The binder covers a mostly helical surface of a bacterial DUF1643 domain-containing protein, where two helical stretches and their neighboring loops present a mix of nonpolar, polar and charged side chains. All structures and outcomes here, including every effect on binding, are computed predictions rather than laboratory measurements.

Target sequence: MKPQPHIGRQVSHFHQVNIDGIEAVFSDDMKYRYRLSIPFYDEPSRTKTLSVILKNPSSADAMKADKTVQNVEKVVYKAFSDVGKIEVLNLFALRGTYPKDVMEAYMAGIDIIGKENDSAFTWALMQSDYVVIAWGGASPIRNSLYDLRVDKVLTMINVPDFSGKVYRKIEKGSDKYPFHACYWPDNTDFNVC

Starting design, a 91-residue minibinder: MSERIEKAKELLKKLIREFRKNGNKDKEEIAKEILKIVETGDVKSEKNQEEIQELFSKLFNDQEDEFIEKLLIQLMRELRKIWREIEAERR

Co-folded model of the target and the binder:
Amino acid sequence: MKPQPHIGRQVSHFHQVNIDGIEAVFSDDMKYRYRLSIPFYDEPSRTKTLSVILKNPSSADAMKADKTVQNVEKVVYKAFSDVGKIEVLNLFALRGTYPKDVMEAYMAGIDIIGKENDSAFTWALMQSDYVVIAWGGASPIRNSLYDLRVDKVLTMINVPDFSGKVYRKIEKGSDKYPFHACYWPDNTDFNVC
Amino acid sequence: MSERIEKAKELLKKLIREFRKNGNKDKEEIAKEILKIVETGDVKSEKNQEEIQELFSKLFNDQEDEFIEKLLIQLMRELRKIWREIEAERR
């Protein structure tokens, strides 16, 4: 019996998303999704860009969201009235059906981060006004491996340079990792890091 | 503004030296191309900002040298500050 936080299903992108403007950046072999650029429809007040950093990609692409990406779209649209575009990034860019498949790939010697993932981070972060970290806890990925990647990413976002502009939802009972975006409630209040 | 531009130039010159030392000619040339854009002072152009963004991401690709990585992160910081100051001036 296996519960799937991602069951391979795709859902519609949030209705405020301008689907025609979505850009999805994959590796040539399609095994990695490095960046998903998601514009909302034009509004004069929505001139800012927000990067959201998740754990790993599931089924979303330019045509369809998955549950996590749809939740990100809805919650960010509501919580950040000046944001017109979301850049979706991942700690580990290797696409997987289940999170455990990523750890199995690592044990088999496969690169789970992706050779162009850090490039995608720098590209998105250079033009972002806000950063939301939302990668959740390490399980089923080994803590030491996870923490090494998290430390690298935290260095890249340069928290002092984003002073007062890095946000997260805090998981009850734990403050080591930000709350995973798939669990964000509709009226999420973000905490400044 | 001019102080941040000078810092960005300094970091780019350090990067060029490091890539040359390591024999990484492709990244050396990319860093030189970014430096040229910064030196001409046309960092206000949206097209040049996009070009710098694309070129910079290539420098970070497959990067394993810790010292070079620190220089790249510092450069990213300075470029972002320059663009924030330009954006604030437009408003």

The binder meets this surface mainly through its third and fourth helices. Helix 3 runs along the target's Asp118, Ser119, Thr122 and Trp123, while helix 4 reaches from the target's Lys152 toward Asp161 and Asp129. Side chains from both helices gather around the target's Met126. The starting design is the first running best.

Round 1 makes the mutation E69F in helix 4, which is predicted to boost binding greatly. The binder's Glu69 formed a salt bridge with the target's Lys152, whereas Phe69 packs against Lys152, Thr155 and Met156. The binder's Ile73 also reaches Met156, and its Gln63 gains a backbone hydrogen bond to Lys152, although its Phe56 and Phe60 lose some packing. Lysine has a long hydrocarbon stem beneath its charge, and covering that stem and the nearby methionine is probably worth more than an ion pair competing with water. E69F enters the running best.

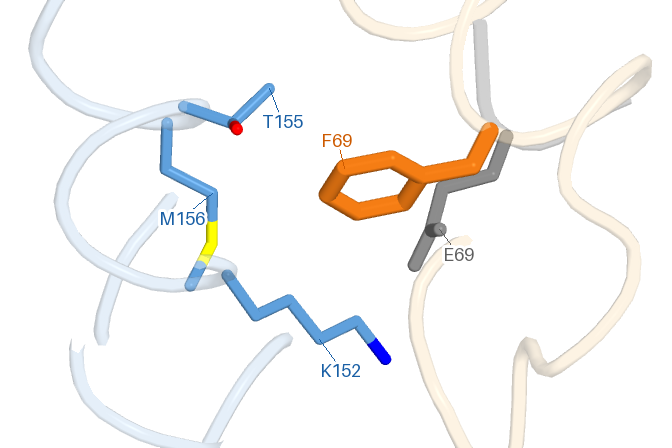
E69F beside the target's Lys152, Thr155 and Met156, with the old side chain in gray, the new one in orange and target residues in blue. Only one of the repeated predictions is pictured each time, with dashes for its possible hydrogen bonds; the text counts only contacts that most of the models share.

Round 2 tries W83L, also in helix 4, and the change is predicted to be harmless, with no gain either. The binder's Trp83 rested on the target's Met126, which the smaller leucine only grazes. The binder's Gln53 also loses contact with Met126, and its Glu54 loses a hydrogen bond to the target's Trp123. The large ring seems dispensable, perhaps because other side chains still surround the methionine. The running best keeps Trp83.

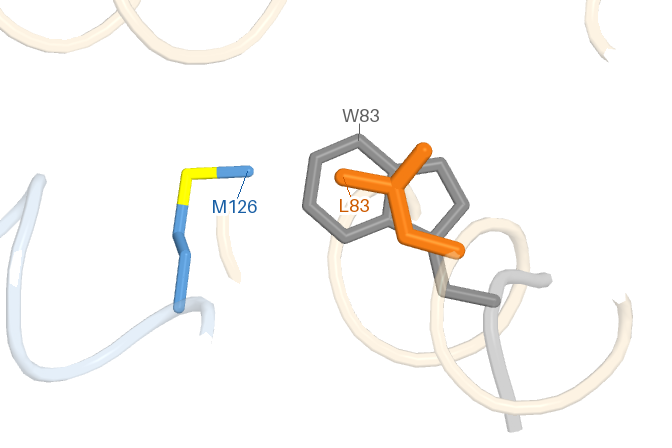
W83L and the target's Met126.

Round 3 combines Q53S, F69Y and R77A, which together are expected to hurt binding. The binder's Gln53 hydrogen-bonded to the backbone of the target's Trp123 and packed on Trp123 and Met126, but serine hardly reaches them. Tyr69 gains a hydrogen bond to the target's Asp118 and stays on Lys152, while giving up Thr155 and Met156. Ala77 keeps the arginine's contact with the target's Val159 but not with Pro160. Reduced packing is a plausible cause, though no single mutation can be blamed. All three are dropped.

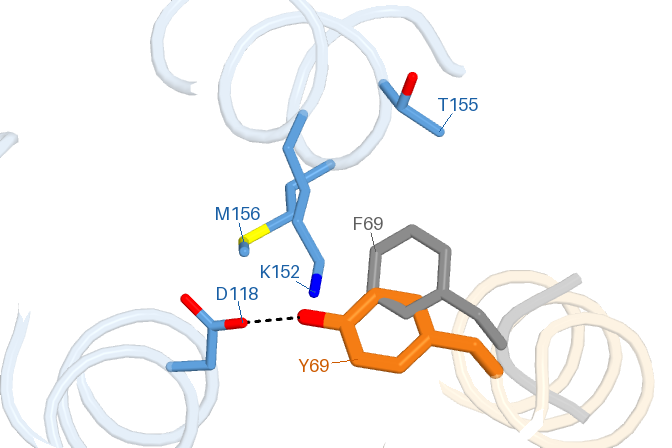
F69Y with the target's Asp118, Lys152, Thr155 and Met156.

Round 4 introduces E50K in helix 3, and it is predicted to be helpful. Neither glutamate nor lysine makes a lasting contact with the target here, so direct contacts do not explain the gain. Elsewhere, the binder's Arg84 picks up a salt bridge with the target's Asp161. The charge reversal may suit a site with several acidic residues, but that is only an inference. Lys50 joins Phe69 in the running best.

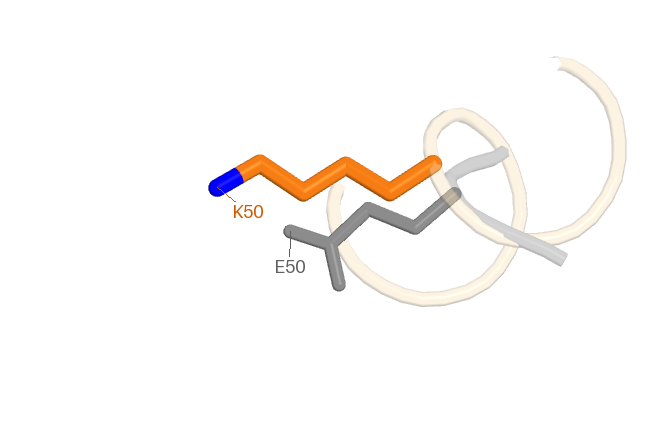
E50K, with no target residue near enough to be drawn.

In round 5, the helix 3 mutation K58H is predicted to diminish binding. Both side chains only brush the target's Ser119, and the contacts offer no explanation. Histidine is usually uncharged and less favorable in a helix than lysine, and either difference might matter. Lys58 stays.

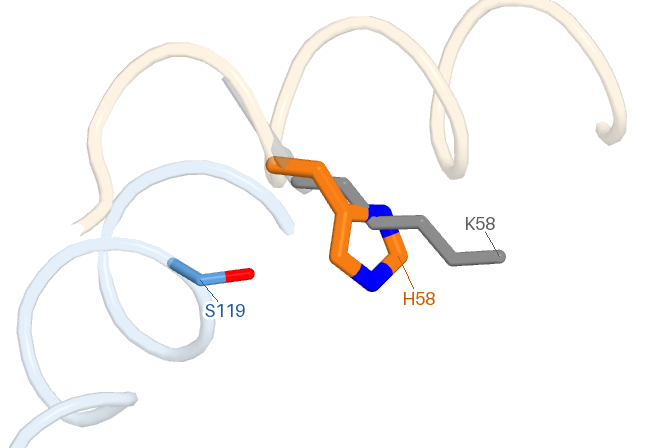
K58H near the target's Ser119.

Round 6 tests K81Q in helix 4, with no real change expected in binding. The binder's Lys81 had no stable partner on the target, and glutamine makes only glancing contact with Asp161. The binder's Arg80 loses a hydrogen bond to the backbone of the target's Met126, and Arg84 loses its salt bridge to Asp161, apparently at little cost. The mutation is not kept.

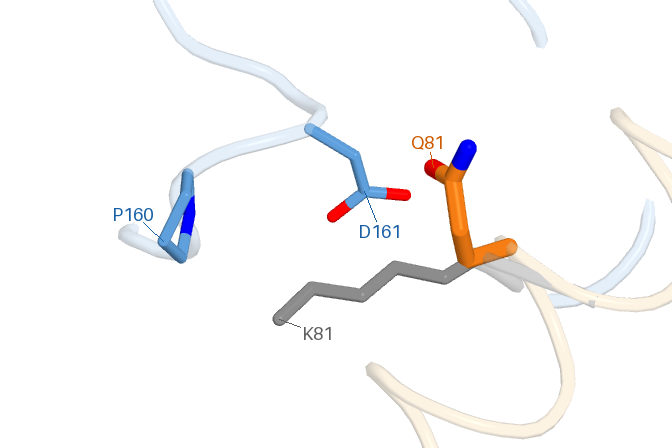
K81Q alongside the target's Pro160 and Asp161.

Round 7 makes F60L in helix 3, which is expected to hurt binding badly. Like the phenylalanine, Leu60 packs on the target's Asp118 and Thr122. Farther along the helix, however, the binder's Gln53 and Glu54 lose hydrogen bonds to the target's Trp123, and its Ser57 loses one to Ser119. New contacts from the binder's Phe56 and Asn61 evidently do not compensate. The broad, flat ring may seat helix 3 in a way that a branched side chain cannot, even one touching the same residues. The running best retains Phe60.

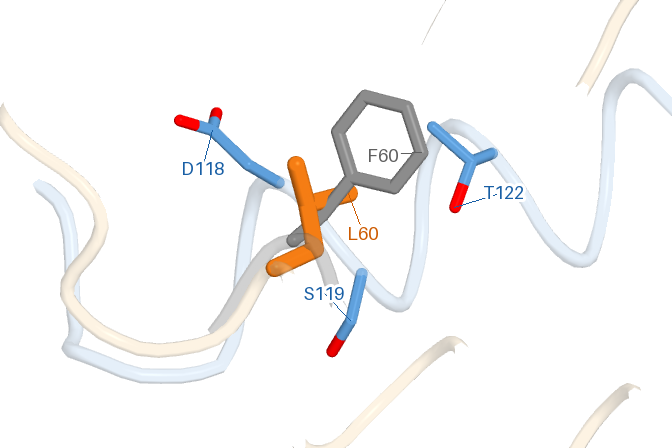
F60L against the target's Asp118, Ser119 and Thr122.

Round 8 brings E54D, S57A and M76K together, and the set is predicted to boost binding. The shorter Asp54 preserves the hydrogen bond to the target's Trp123. Ala57 lacks serine's side-chain hydrogen bond to the target's Ser119, but keeps the backbone one and adds Thr122 to its packing on Ser119 and Trp123. The binder's Met76 lay against the target's Thr122 and Met126. Lys76 leaves Thr122 but stays on Met126, adding a hydrogen bond to the backbone of Met156 and a salt bridge with Asp161. Lysine plausibly fits because its stem can cover nonpolar surface while its tip reaches oxygen atoms, though the credit cannot be divided among the mutations. All three pass into the running best.

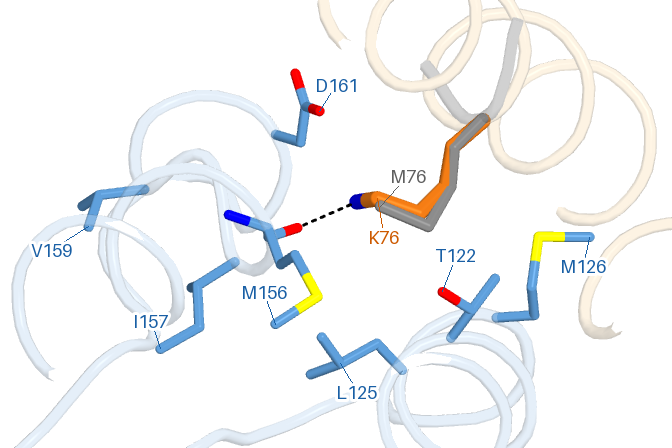
M76K among the target's Thr122, Leu125, Met126, Met156, Ile157, Val159 and Asp161.

Round 9 tries R77K in helix 4, and the prediction is neutral. Arginine and lysine both lie against the target's Asp161 without forming a salt bridge, so nothing appears to depend on arginine's particular head group. Arg77 remains.

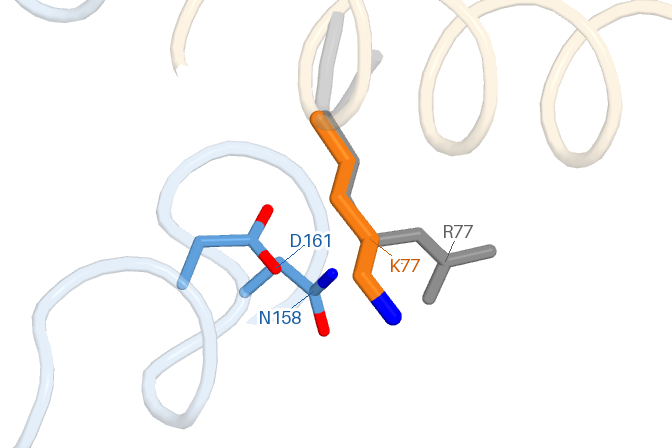
R77K next to the target's Asn158 and Asp161.

In round 10, Q53I is predicted to leave binding much as it was. Isoleucine cannot make the glutamine's hydrogen bond to the backbone of the target's Trp123, but it packs on Trp123 and Met126 and adds Gln127. The binder's Lys76 loses its salt bridge to Asp161, and Arg80 comes off Met126. The extra nonpolar contact may offset these losses. The running best keeps Gln53.

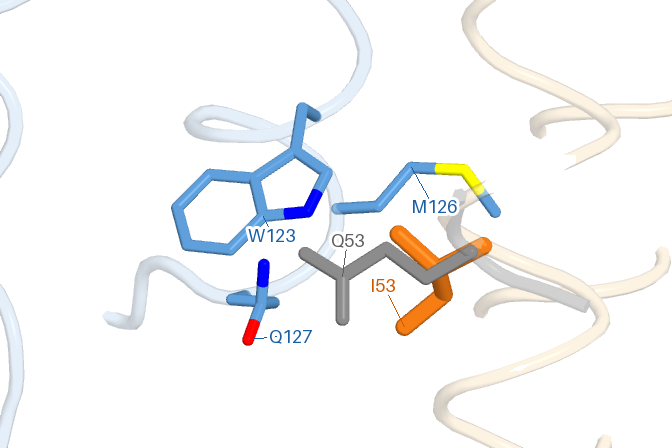
Q53I with the target's Trp123, Met126 and Gln127.

Round 11 places N22K in helix 1, where it is expected neither to help nor to hurt. Neither residue engages the target, and added positive charge at this position brings no evident benefit. It is not carried forward.

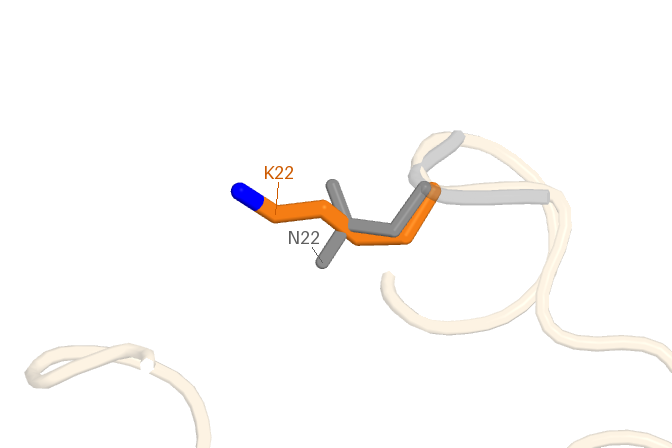
N22K, too far from the target for any of its residues to be shown.

Round 12 makes F60R, which is predicted to be very harmful. Phe60 packed on the target's Asp118 and Thr122, but with arginine the complex has no reliable predicted arrangement, so new contacts cannot be described. Although a nearby aspartate might seem to invite a positive charge, this result and the leucine one suggest that the spot needs the ring's shape and nonpolar surface. Phe60 stays.

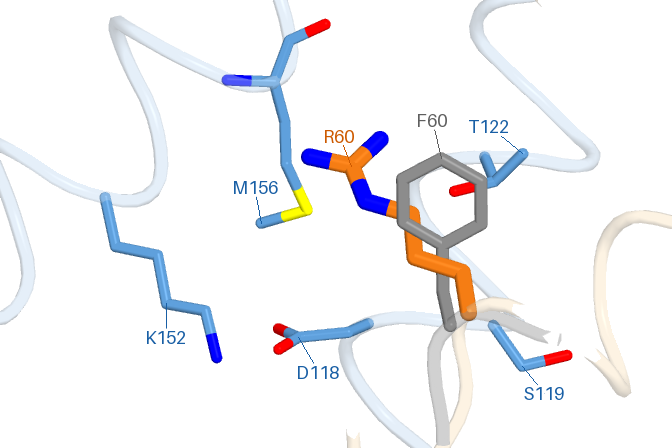
F60R laid onto the earlier design's pose, with the target's Asp118, Ser119, Thr122, Lys152 and Met156.

Round 13 joins A57F, I73M and R80H, a combination predicted to diminish binding sharply. Phe57 packs on the target's Thr122, Trp123 and Met126 but loses the alanine's hold on Ser119, and the binder's Gln53 loses its contacts with Trp123 and Met126. Met73 touches only the target's Met156, where isoleucine also covered Thr155 and Asn158. His80 remains on Met126 but gives up the arginine's packing on Phe162 and its hydrogen bonds to the backbone of the target's Leu125, Ser128 and Asp161. Crowding at position 57 and shorter reach at position 80 are both plausible causes, but neither is tested alone. None of the three is kept.

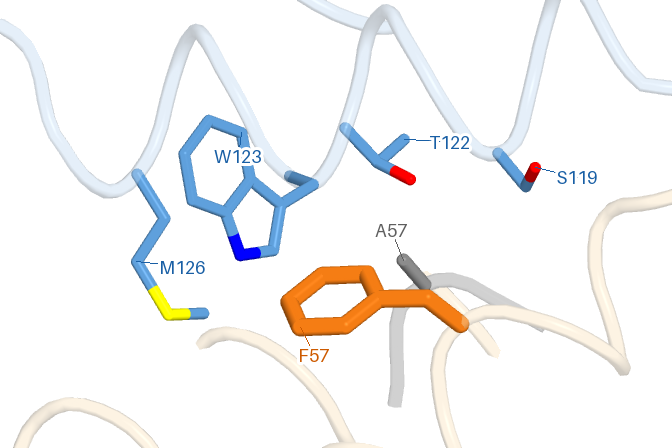
A57F beside the target's Ser119, Thr122, Trp123 and Met126.

Round 14 changes the binder's last residue with R91E, and predicted binding is essentially unchanged. Arg91 sat near the like-charged Lys48 of the target. Glutamate removes that pairing but finds no lasting partner, and the binder's Lys76 loses its salt bridge to Asp161. Repulsion at a presumably mobile chain end seems to matter little, and Arg91 is retained.

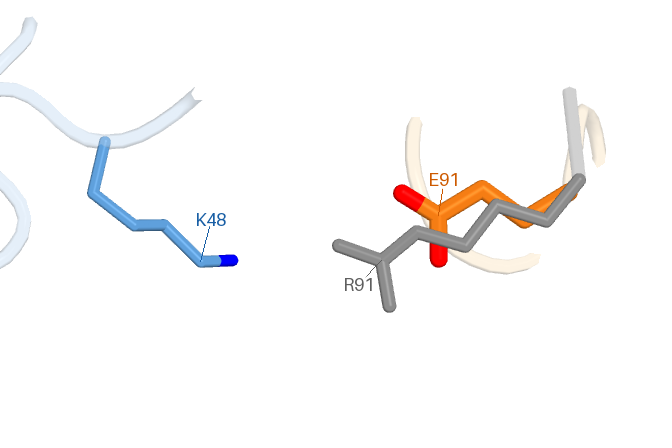
R91E and the target's Lys48.

Round 15 reverses a charge with R77E, which is predicted to be harmless but no improvement. Glutamate lies against the target's Asp161 as arginine did, despite sharing its charge. The binder's Arg80 gains a salt bridge to Asp161, while its Arg84 loses its links to the target's Ser128 and Asp129. These shifts may balance, and position 77 appears tolerant of either charge. The running best is unchanged.

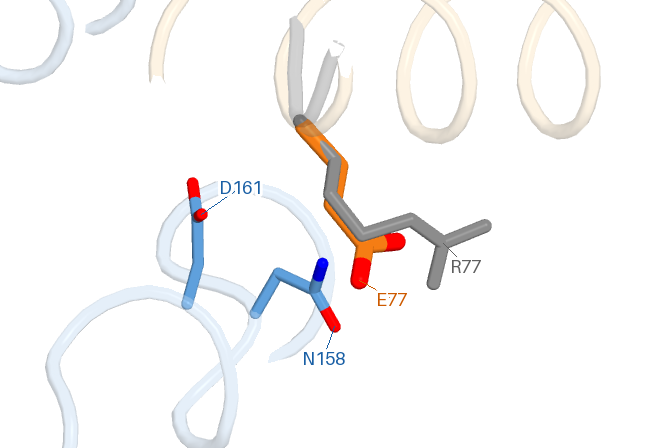
R77E near the target's Asn158 and Asp161.

Round 16 tests E64Q in the loop between helices 3 and 4, with no appreciable effect expected. Both residues only skim the target's Lys152, so the negative charge probably contributes little. Glu64 stays.

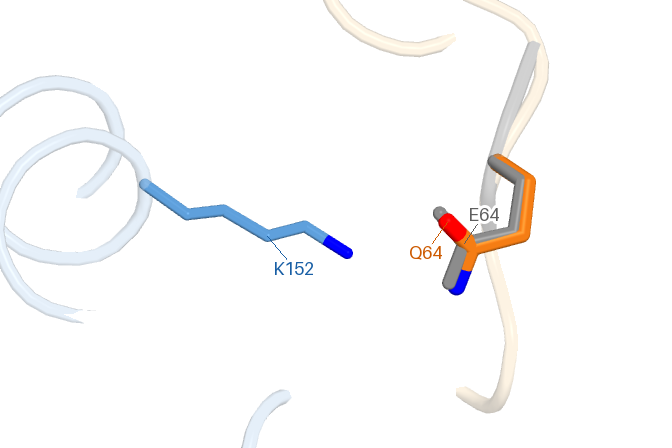
E64Q beside the target's Lys152.

In round 17, D54N is predicted to be neutral for binding. Asparagine hydrogen-bonds to the target's Trp123 just as aspartate does, suggesting that this contact needs a polar partner but not a charge. Asp54 is kept.

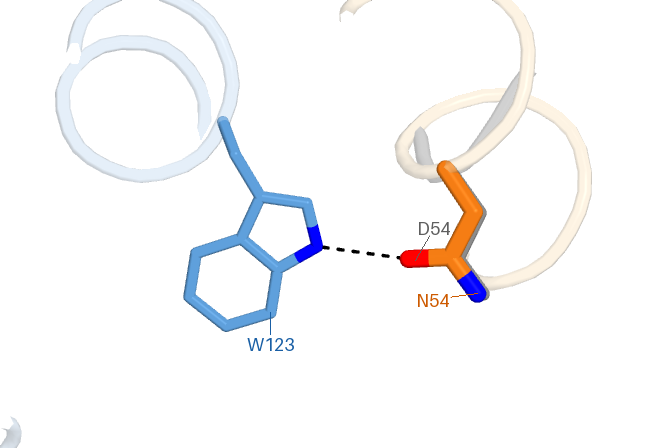
D54N with the target's Trp123.

The best design overall is the one from round 8, carrying E50K, E54D, S57A, E69F and M76K. It is predicted to bind far better than the starting design, and its interface is modelled with confidence.

Final sequence: MSERIEKAKELLKKLIREFRKNGNKDKEEIAKEILKIVETGDVKSEKNQKEIQDLFAKLFNDQEDEFIFKLLIQLKRELRKIWREIEAERR

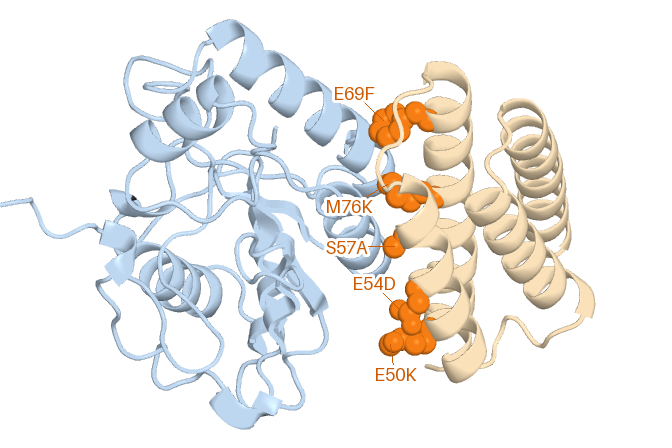
The whole final complex, with the target in pale blue, the binder in pale orange and side chains that differ from the start as orange spheres.

Against this target, the predictions most clearly favor two phenylalanines on the binder: Phe60 over the target's Asp118 and Thr122, and Phe69 over its Lys152, Thr155 and Met156. They also favor lysine over glutamate at binder position 50 and over histidine at 58, for reasons the contacts leave open.

Evidence from combined mutations is less certain. It supports a small residue at binder position 57, close against the target's Ser119, Thr122 and Trp123, and isoleucine at 73 on Thr155, Met156 and Asn158. It also supports long, positively charged residues, Lys76 and Arg80, that lie on the target's Met126 while reaching its backbone and Asp161. Near the target's Trp123, either glutamine or isoleucine serves at binder position 53, and either aspartate or asparagine at 54. Binder positions 22, 64, 77, 81, 83 and 91 tolerate the single changes tried.

The predictions argue against replacing Phe60 with leucine or arginine, and against the combinations that shorten Gln53 while adding a hydroxyl to Phe69, or that enlarge Ala57 while removing Arg80. Overall, they favor close-fitting nonpolar contact at the center of the interface over tuning charge pairs at its rim.